The starting design is an 80-residue helical minibinder directed at a lumazine-binding protein from Burkholderiales.

Target sequence, which may be one domain of the protein: MEIDAISRALQIYFDVMYECDLEKFDLVFHPTSSLFTMKDGELSVRPFARYRSEIAARTPPKSVSQPRMDAILQIAVLSPEIAFAQVRVRLFEKVFIDNLNLLKFDGRWMIVAKIFHHARTIAAA

Starting binder sequence: NFEPTPEQKKMIEELERVAKNSKNPEARAAAKIMLKNIPKLLKMDLVEAARFSKKEFKKAGLTPEGTKSVLIIFQKLTYF

Folding the sequences together gives this model.
């Protein structure tokens, strides 16, 4: 079922963010993908190669056993090969809402666009 | 000609708190190294800054385990 397959891809995505594992990154991010956001009224774009290099350089949340706040908020399946997902991810004190556009390539759901929003910062104890 | 943004000021303040107050001596030393190099670090992207910082920490005899919390403070400036 497409929702189950998309959910499995999203779990891998959550693990990428937690572990910064490049093998897992390559399973879910298509090489044509880009990240987009607006910061202070200006467009920010990170192509796949740049984002992949950043993931490789990060100190991962796993290294400090950060409590996770992963959630799948919405999945919309438009066709057997086109879908949208909205998810929540915690990266240290920051909580993000990610809008992910997915396409199916050779039986695998892969992210081709991530548009994200820094939704809130968790206060330090 | 360095003028930090509000986000950069918050990060600098956090590094200053670690340099003064951390119970981990390696974290105190790593924070001091990053503070010394702030004008340079803020002109780098994450890949360059991580590489530069890890190199300086190794030169100072600091370990990845002892310094990771300081790297996390800096990388909060990047978008995920």
């Amino acid at each position: 079922m497409e929702i189950d397959a998309i959910s499995r891809a999203l779990q891998i995505y959550f693990d990428v963010m937690y572990e910064c594992d490049l093998e897992k990154f390559d399973l879910v991010f298509h090489p044509t993908s880009s990240l987009f956001t607006m910061k202070d009224g200006e467009l920010s774009v990170r192509p796949f190669a740049r984002y992949r290099s950043e993931i490789a350089a990060r100190t991962p949340p796993k290294s400090v056993s950060q409590p996770r706040m992963d959630a799948i908020l919405q999945i919309a399946v438009l066709s057997p090969e086109i879908a949208f997902a909205q998810v929540r991810v915690r990266l240290f004190e920051k909580v993000f809402i990610d809008n992910l556009n997915l396409l199916k390539f050779d039986g695998r759901w892969m992210i081709v666009a991530k548009i994200f929003h820094h939704a809130r910062t968790i206060a330090a104890a | 000609n360095f003028e930090p943004t509000p986000e950069q000021k918050k990060m600098i303040e956090e590094l200053e708190r670690v340099a003064k107050n951390s119970k981990n001596p390696e974290a105190r030393a790593a924070a001091k190294i990053m503070l010394k190099n702030i004008p340079k670090l803020l002109k780098m992207d994450l890949v360059e800054a991580a590489r530069f910082s890890k190199k300086e920490f190794k030169k100072a005899g600091l370990t990845p385990e002892g310094t990771k919390s300081v790297l996390i403070i800096f990388q909060k400036l990047t978008y995920f």

All structures and binding effects described here come from computation, not measurement.

The binder sits on the target mainly through helix 4. Its K68 hydrogen-bonds to the backbone of target S63, I72 lies against target T59, V64 and F92, Q75 hydrogen-bonds to the backbone of target T59, and K76 forms a salt bridge with target E93. On helix 3, L46 and V47 rest on target E54 and S53, respectively, while E7 on helix 1 pairs with target K39. Each step modifies the current lead, initially this design.

## Step 1: K10->Y/K76->W

The predicted verdict on K10->Y/K76->W is an impaired binder. Position 10 on helix 1 makes no lasting contact in either form. W76 lies against target E93, K94 and T121 but gives up the salt bridge to E93, suggesting that added surface does not replace the charge pair.

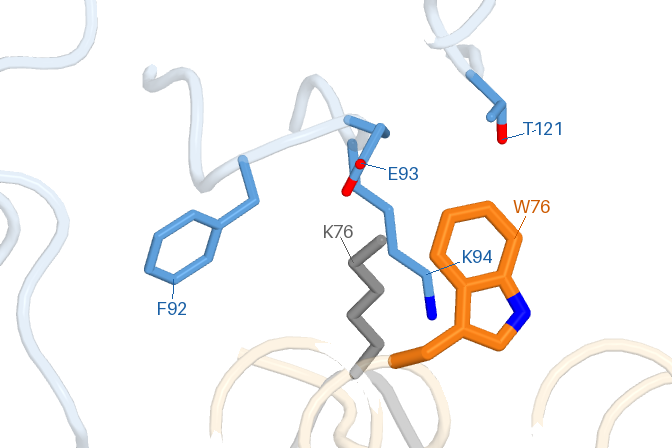
K76->W beside target F92, E93, K94 and T121, with the old side chain gray, the new one orange and target residues blue. Each close-up shows one of several predicted models, with close polar atoms joined by dashes; the text follows the consensus of the predictions, so the two can differ.

## Step 2: I72->H/F80->L

With I72->H/F80->L, predicted affinity falls sharply. Beforehand, F80 in the binder's terminal loop only grazes target R46, F96 and F116. The variant cannot be placed reliably, but polar histidine may be a poor match for target V64 and F92, which isoleucine covers.

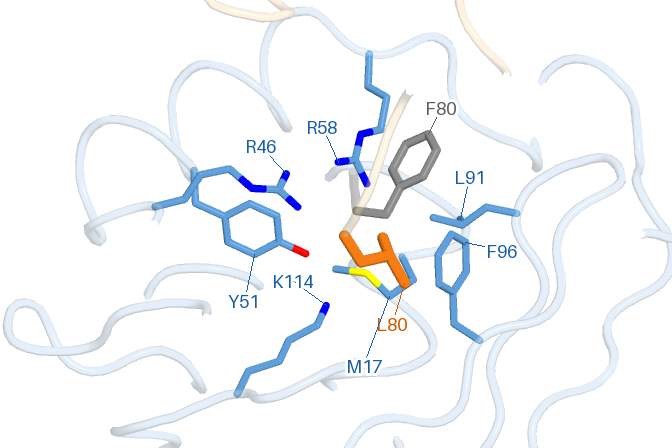
F80->L near target R46, L91 and F96.

## Step 3: K68->Y/Q75->E

The binder is modified through K68->Y/Q75->E, and its computed affinity holds steady. Y68 rests on target T59 and S63 without lysine's hydrogen bond. E75 keeps glutamine's contacts and adds a hydrogen bond to target T59, so loss and gain may cancel. Neither substitution is kept.

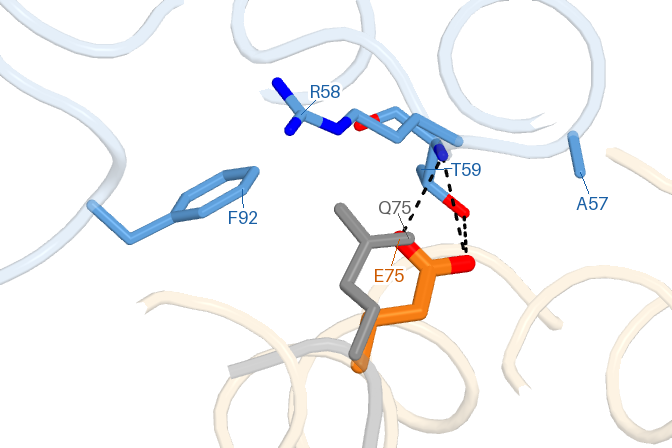
Q75->E beside target A57, R58, T59 and F92.

## Step 4: K68->E/F80->A

K68->E/F80->A seems to hurt modelled binding. E68 hydrogen-bonds to target S63 but leaves V64, while the backbone of A80 bonds to target Y51, R58 and K114. Binder I72 also loses target V64, so the new polar contacts may not repay the lost hydrophobic packing.

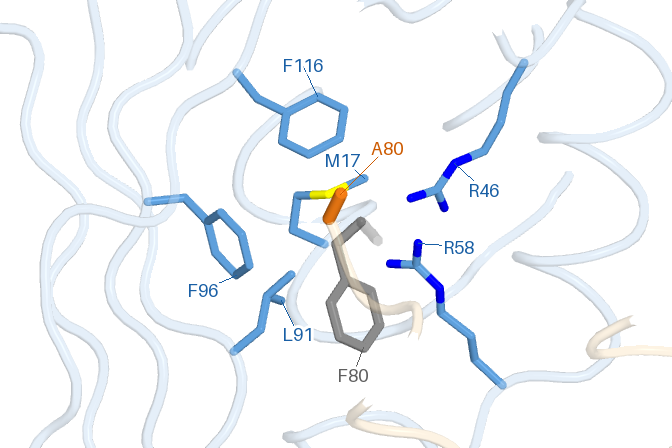
F80->A near target R58, F96 and F116.

## Step 5: M11->A/K68->P

For M11->A/K68->P, the prediction is a weaker binder. M11 on helix 1 has no stable target contact to lose, and the variant's placement is uncertain. Proline cannot reproduce lysine's hydrogen bond to target S63 and may distort helix 4.

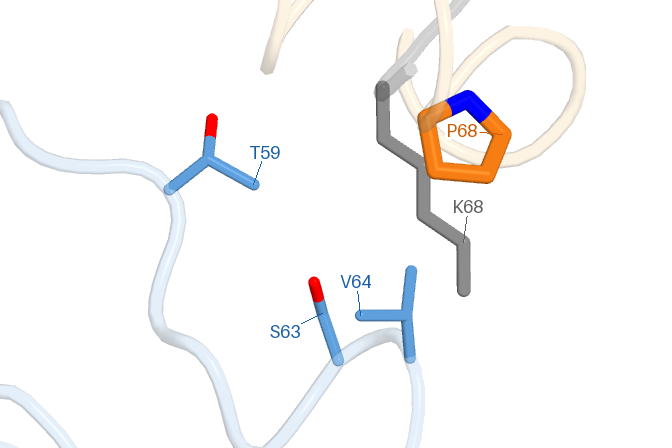
K68->P beside target T59, S63 and V64.

## Step 6: A50->I/Q75->L

With A50->I/Q75->L, expected affinity drops steeply, and no dependable binding mode emerges. A leucine side chain cannot make glutamine's hydrogen bond to target T59. On helix 3, isoleucine may also crowd target A57, which alanine just reaches.

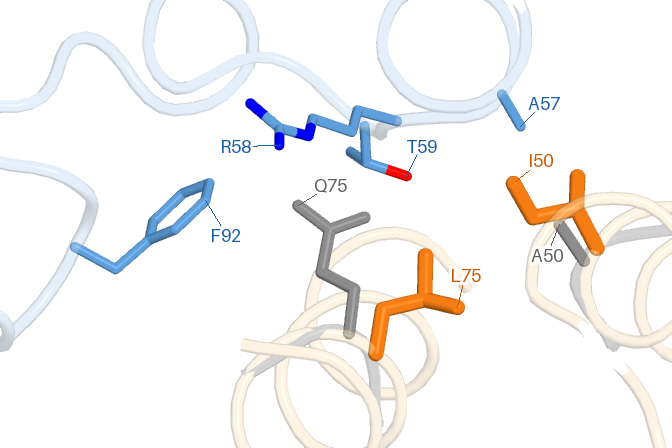
Q75->L and A50->I laid onto the earlier design's pose, near target A57, R58, T59 and F92.

## Step 7: P39->A/L46->F

Modified through P39->A/L46->F, the binder gains predicted affinity. Where leucine meets only target E54, F46 also covers A57 and R58, plausibly because its ring suits alanine and the aliphatic stems of charged residues. Binder position 39 makes no persistent contact, although removing proline may steady helix 2. The gain comes despite I72 losing target V64 and K76 losing its backbone hydrogen bond to target K94. This variant becomes the current lead.

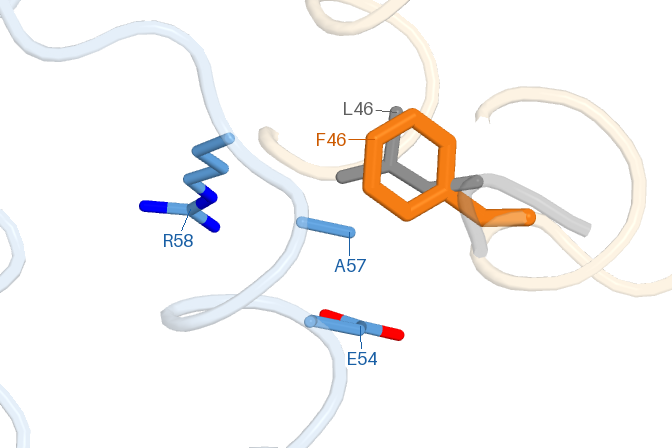
L46->F beside target E54, A57 and R58.

## Step 8: S53->T/S69->H

S53->T/S69->H seems to help computed binding. Neither position, on helices 3 and 4 respectively, steadily touches the target before or after. Elsewhere, binder V47 gains target E54, binder K54 hydrogen-bonds to the backbone of target A57, and I72 regains target V64, while T78 loses a backbone bond to target R46. The helices may be seated differently. Both substitutions join the current lead.

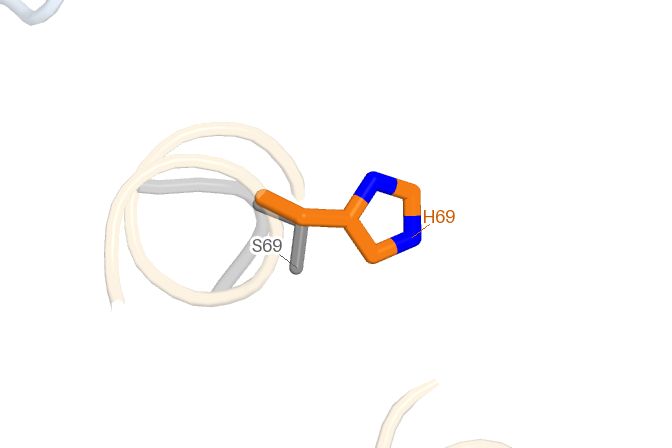
S69->H, with no target residue close enough to draw.

## Step 9: F46->Y/I72->Y

The computed verdict on F46->Y/I72->Y is a severely impaired binder. With no trustworthy placement, the cause is uncertain. Tyrosine may be too bulky for isoleucine's site among target T59, V64 and F92, and a hydroxyl at binder position 46 may disturb that ring's fit.

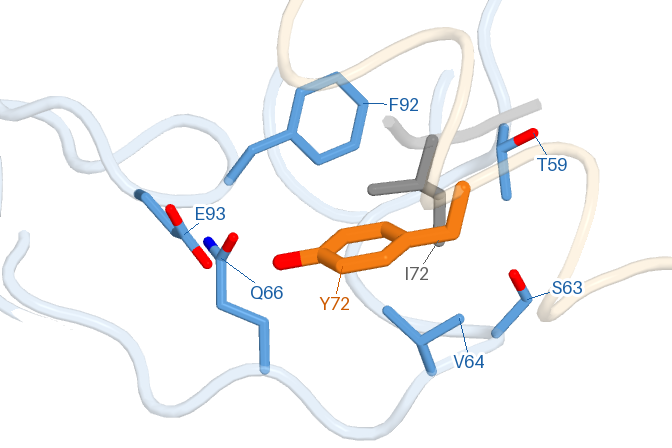
I72->Y near target T59, V64 and F92.

## Step 10: Q75->K/F80->H

With Q75->K/F80->H, modelled affinity falls greatly, and the bound arrangement is unresolved. K75 would bring positive charge beside target R58. Histidine would make a less hydrophobic partner for target K39 and F96, against which F80 lies in the current lead.

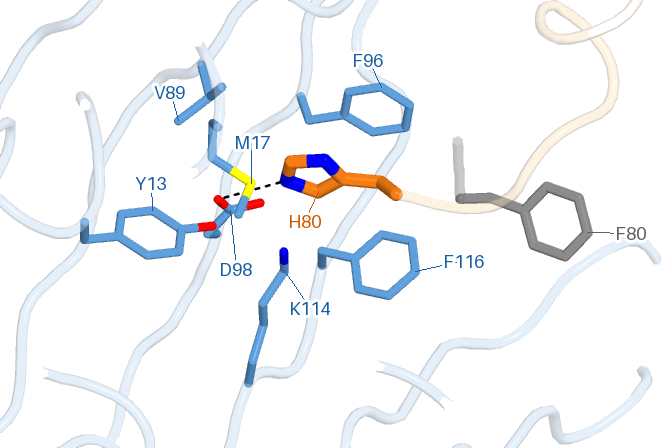
F80->H near target F96, D98, K114 and F116.

## Step 11: A50->G/L71->A

The binder is altered through A50->G/L71->A, and its predicted affinity drops sharply. G50 loses alanine's slight contact with target A57, and binder K54 loses its hydrogen bond there. Position 71 skims target T59 either way. These modest changes hardly explain so large a loss, though glycine and reduced bulk may destabilize helices 3 and 4.

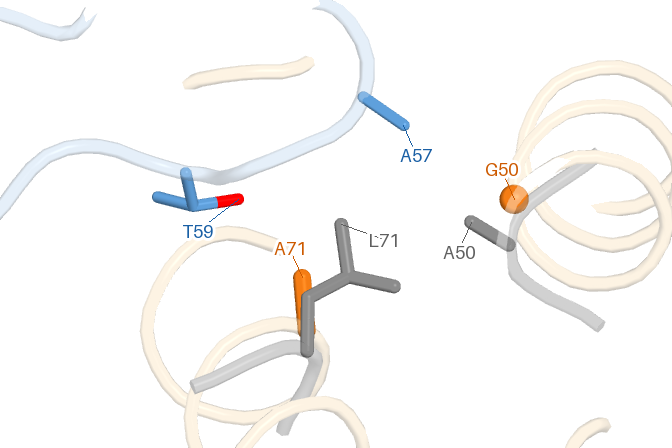
L71->A and A50->G near target A57 and T59.

## Step 12: E7->Y/F46->H

E7->Y/F46->H appears to weaken predicted binding. Y7 forfeits the salt bridge that E7 makes with target K94 in the current lead. H46 leaves target E54, A57 and R58 and merely brushes R50. Either loss could account for the result.

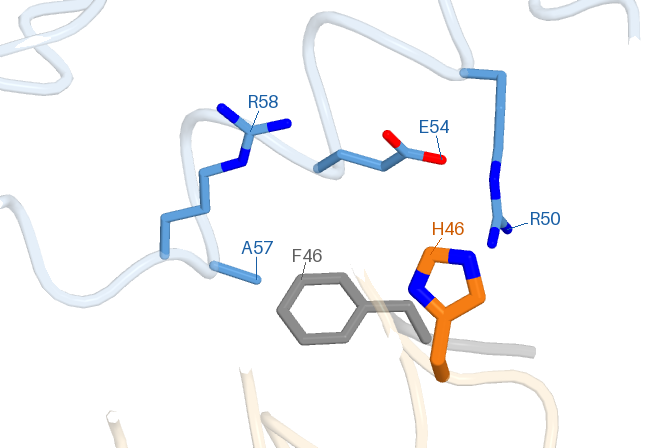
F46->H near target R50, E54, A57 and R58.

## Step 13: F46->Y/F80->T

For F46->Y/F80->T, the modelled result is a poorer binder. Y46 keeps target E54 but loses A57 and R58. T80 trades packing against target K39 and F96 for contact with F116 and a backbone bond to R58. Both sites may prefer a nonpolar ring.

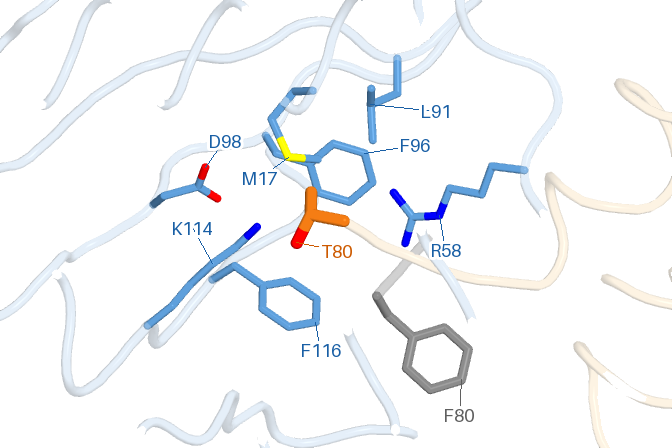
F80->T, with the old binder laid onto the new pose, near target R58, F96 and F116.

## Step 14: F46->M/K68->F

With F46->M/K68->F, computed affinity falls steeply, and the variant finds no well-defined position on the target. Methionine lacks the flat face that covers target E54, A57 and R58, and the F68 side chain cannot hydrogen-bond to target S63. Both may contribute.

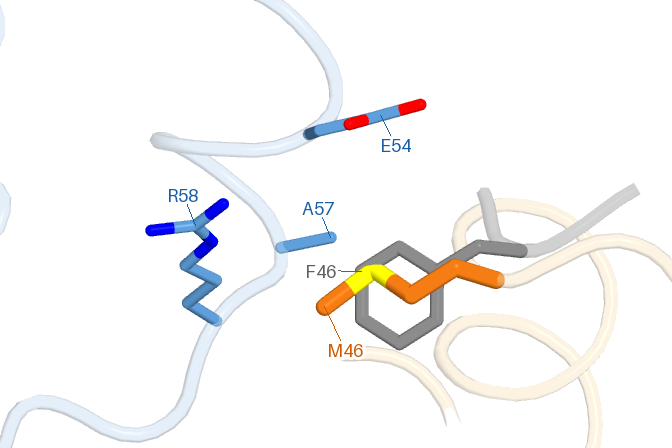
F46->M beside target E54, A57 and R58.

## Step 15: Q75->N/F80->M

Changed through Q75->N/F80->M, the binder suffers a large fall in expected affinity. The shorter N75 retains the bond to the target T59 backbone but no longer packs against R58 or T59. M80 holds no lasting contact where phenylalanine meets target K39 and F96. Keeping the hydrogen bond is apparently not enough.

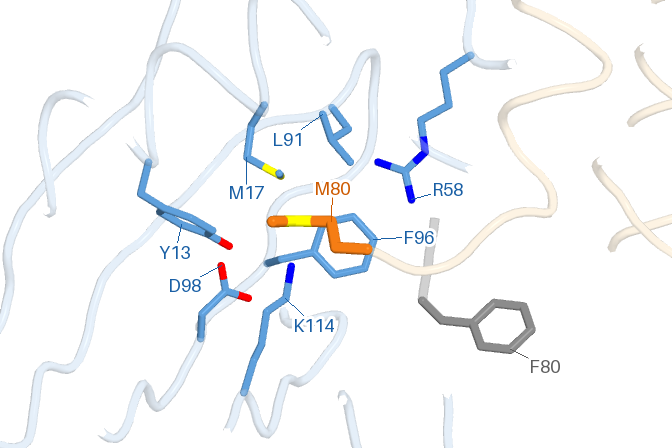
F80->M, with the old binder laid onto the new pose, near target R58, L91 and F96.

## Step 16: K68->T/Y79->E

K68->T/Y79->E seems not to matter for predicted binding. T68 loses the hydrogen bond to target S63. In the terminal loop, position 79 exchanges packing against target R58, L91 and F96 for a salt bridge with R46, a hydrogen bond to S44 and contact with F116. These gains may offset the losses, and the current lead stands.

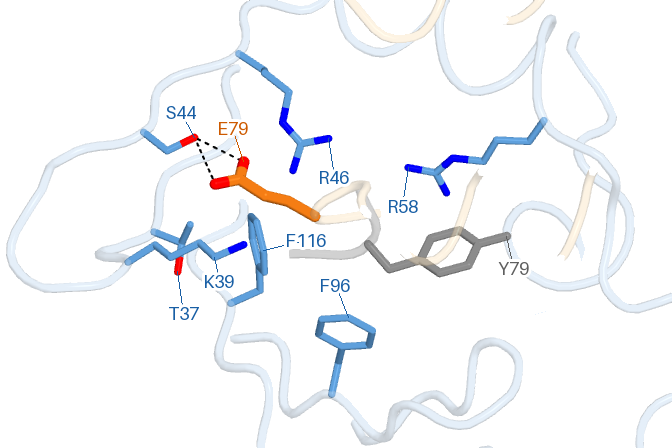
Y79->E near target S44, R46, R58, F96 and F116.

## Step 17: K54->E/K68->R

The predicted verdict on K54->E/K68->R is a much weaker binder. Binder position 54 loses its bond to the target A57 backbone, since glutamate cannot donate as lysine does. R68 lies along target T59, S63 and V64 without the S63 hydrogen bond, and Q75 loses target R58. Together these losses may loosen helices 3 and 4 from the target.

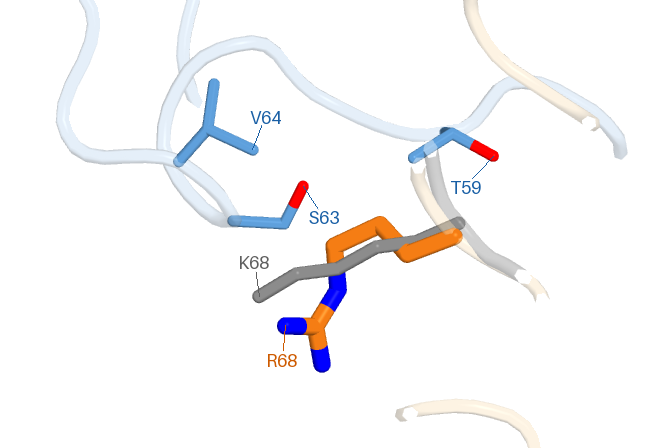
K68->R beside target T59, S63 and V64.

## Step 18: M11->A/F74->W

With M11->A/F74->W, predicted affinity rises. Neither position, on helices 1 and 4 respectively, holds a steady target contact in either form, so the effect may come from repacking within the binder. K76 gains target F92, and Y79 gains packing and a hydrogen bond with target E54. Meanwhile, E7 loses its salt bridge and Q75 its packing against target T59. Both substitutions are kept.

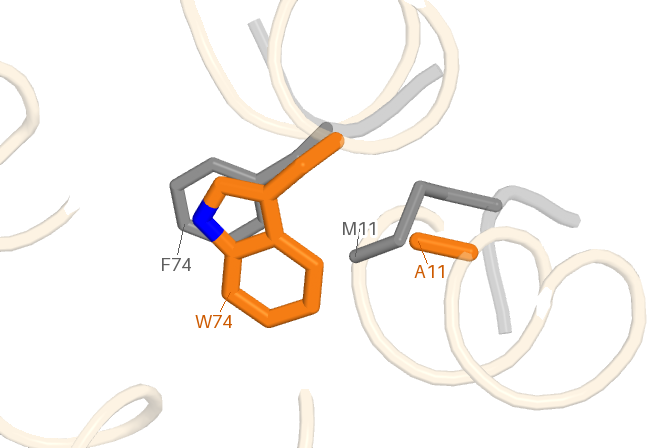
M11->A and F74->W, with no target residue close enough to draw.

## The final design and what the target favors

The best design carries M11->A/P39->A/L46->F/S53->T/S69->H/F74->W and is predicted to bind far better than the start, with a confidently modelled interface.

Final binder sequence: NFEPTPEQKKAIEELERVAKNSKNPEARAAAKIMLKNIAKLLKMDFVEAARFTKKEFKKAGLTPEGTKHVLIIWQKLTYF

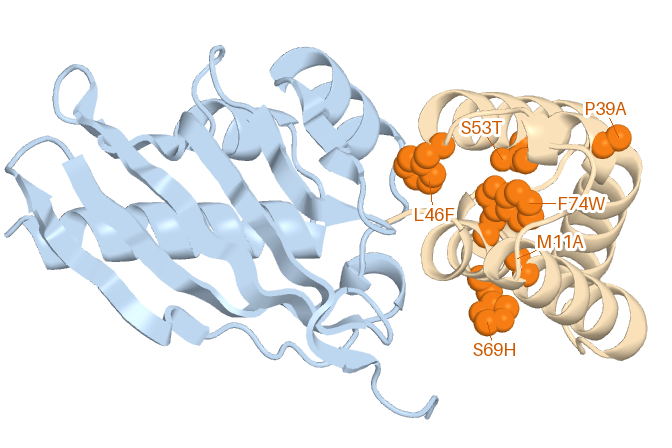
The final complex, with the target pale blue, the binder pale orange and side chains that differ from the start as orange spheres.

Because substitutions come in pairs, preferences at single positions are inferences. On helix 3, the predictions favor phenylalanine at 46 and valine at 47 over the target surface formed by S53, E54, A57 and R58, with alanine at 50 and lysine at 54 bonding to the target A57 backbone. On helix 4, they favor isoleucine at 72 against target V64 and F92, a hydrogen-bonding side chain of glutamine's length at 75 for target T59, and a positive charge at 76 for target E93. Lysine at 68 bonds to target S63, though tyrosine and threonine are tolerated in their pairings. In the terminal loop, phenylalanine at 80 suits target L91, K94 and F96, while 79 appears to accept tyrosine or glutamate. Changes away from the interface can also improve the modelled fit.

The predictions disfavor variants carrying tyrosine, histidine or methionine at 46, glycine or isoleucine at 50, glutamate at 54, or glutamate, proline, phenylalanine or arginine at 68. The same holds for polar rings at 72, leucine, lysine or asparagine at 75, tryptophan at 76, and every tested replacement of binder F80.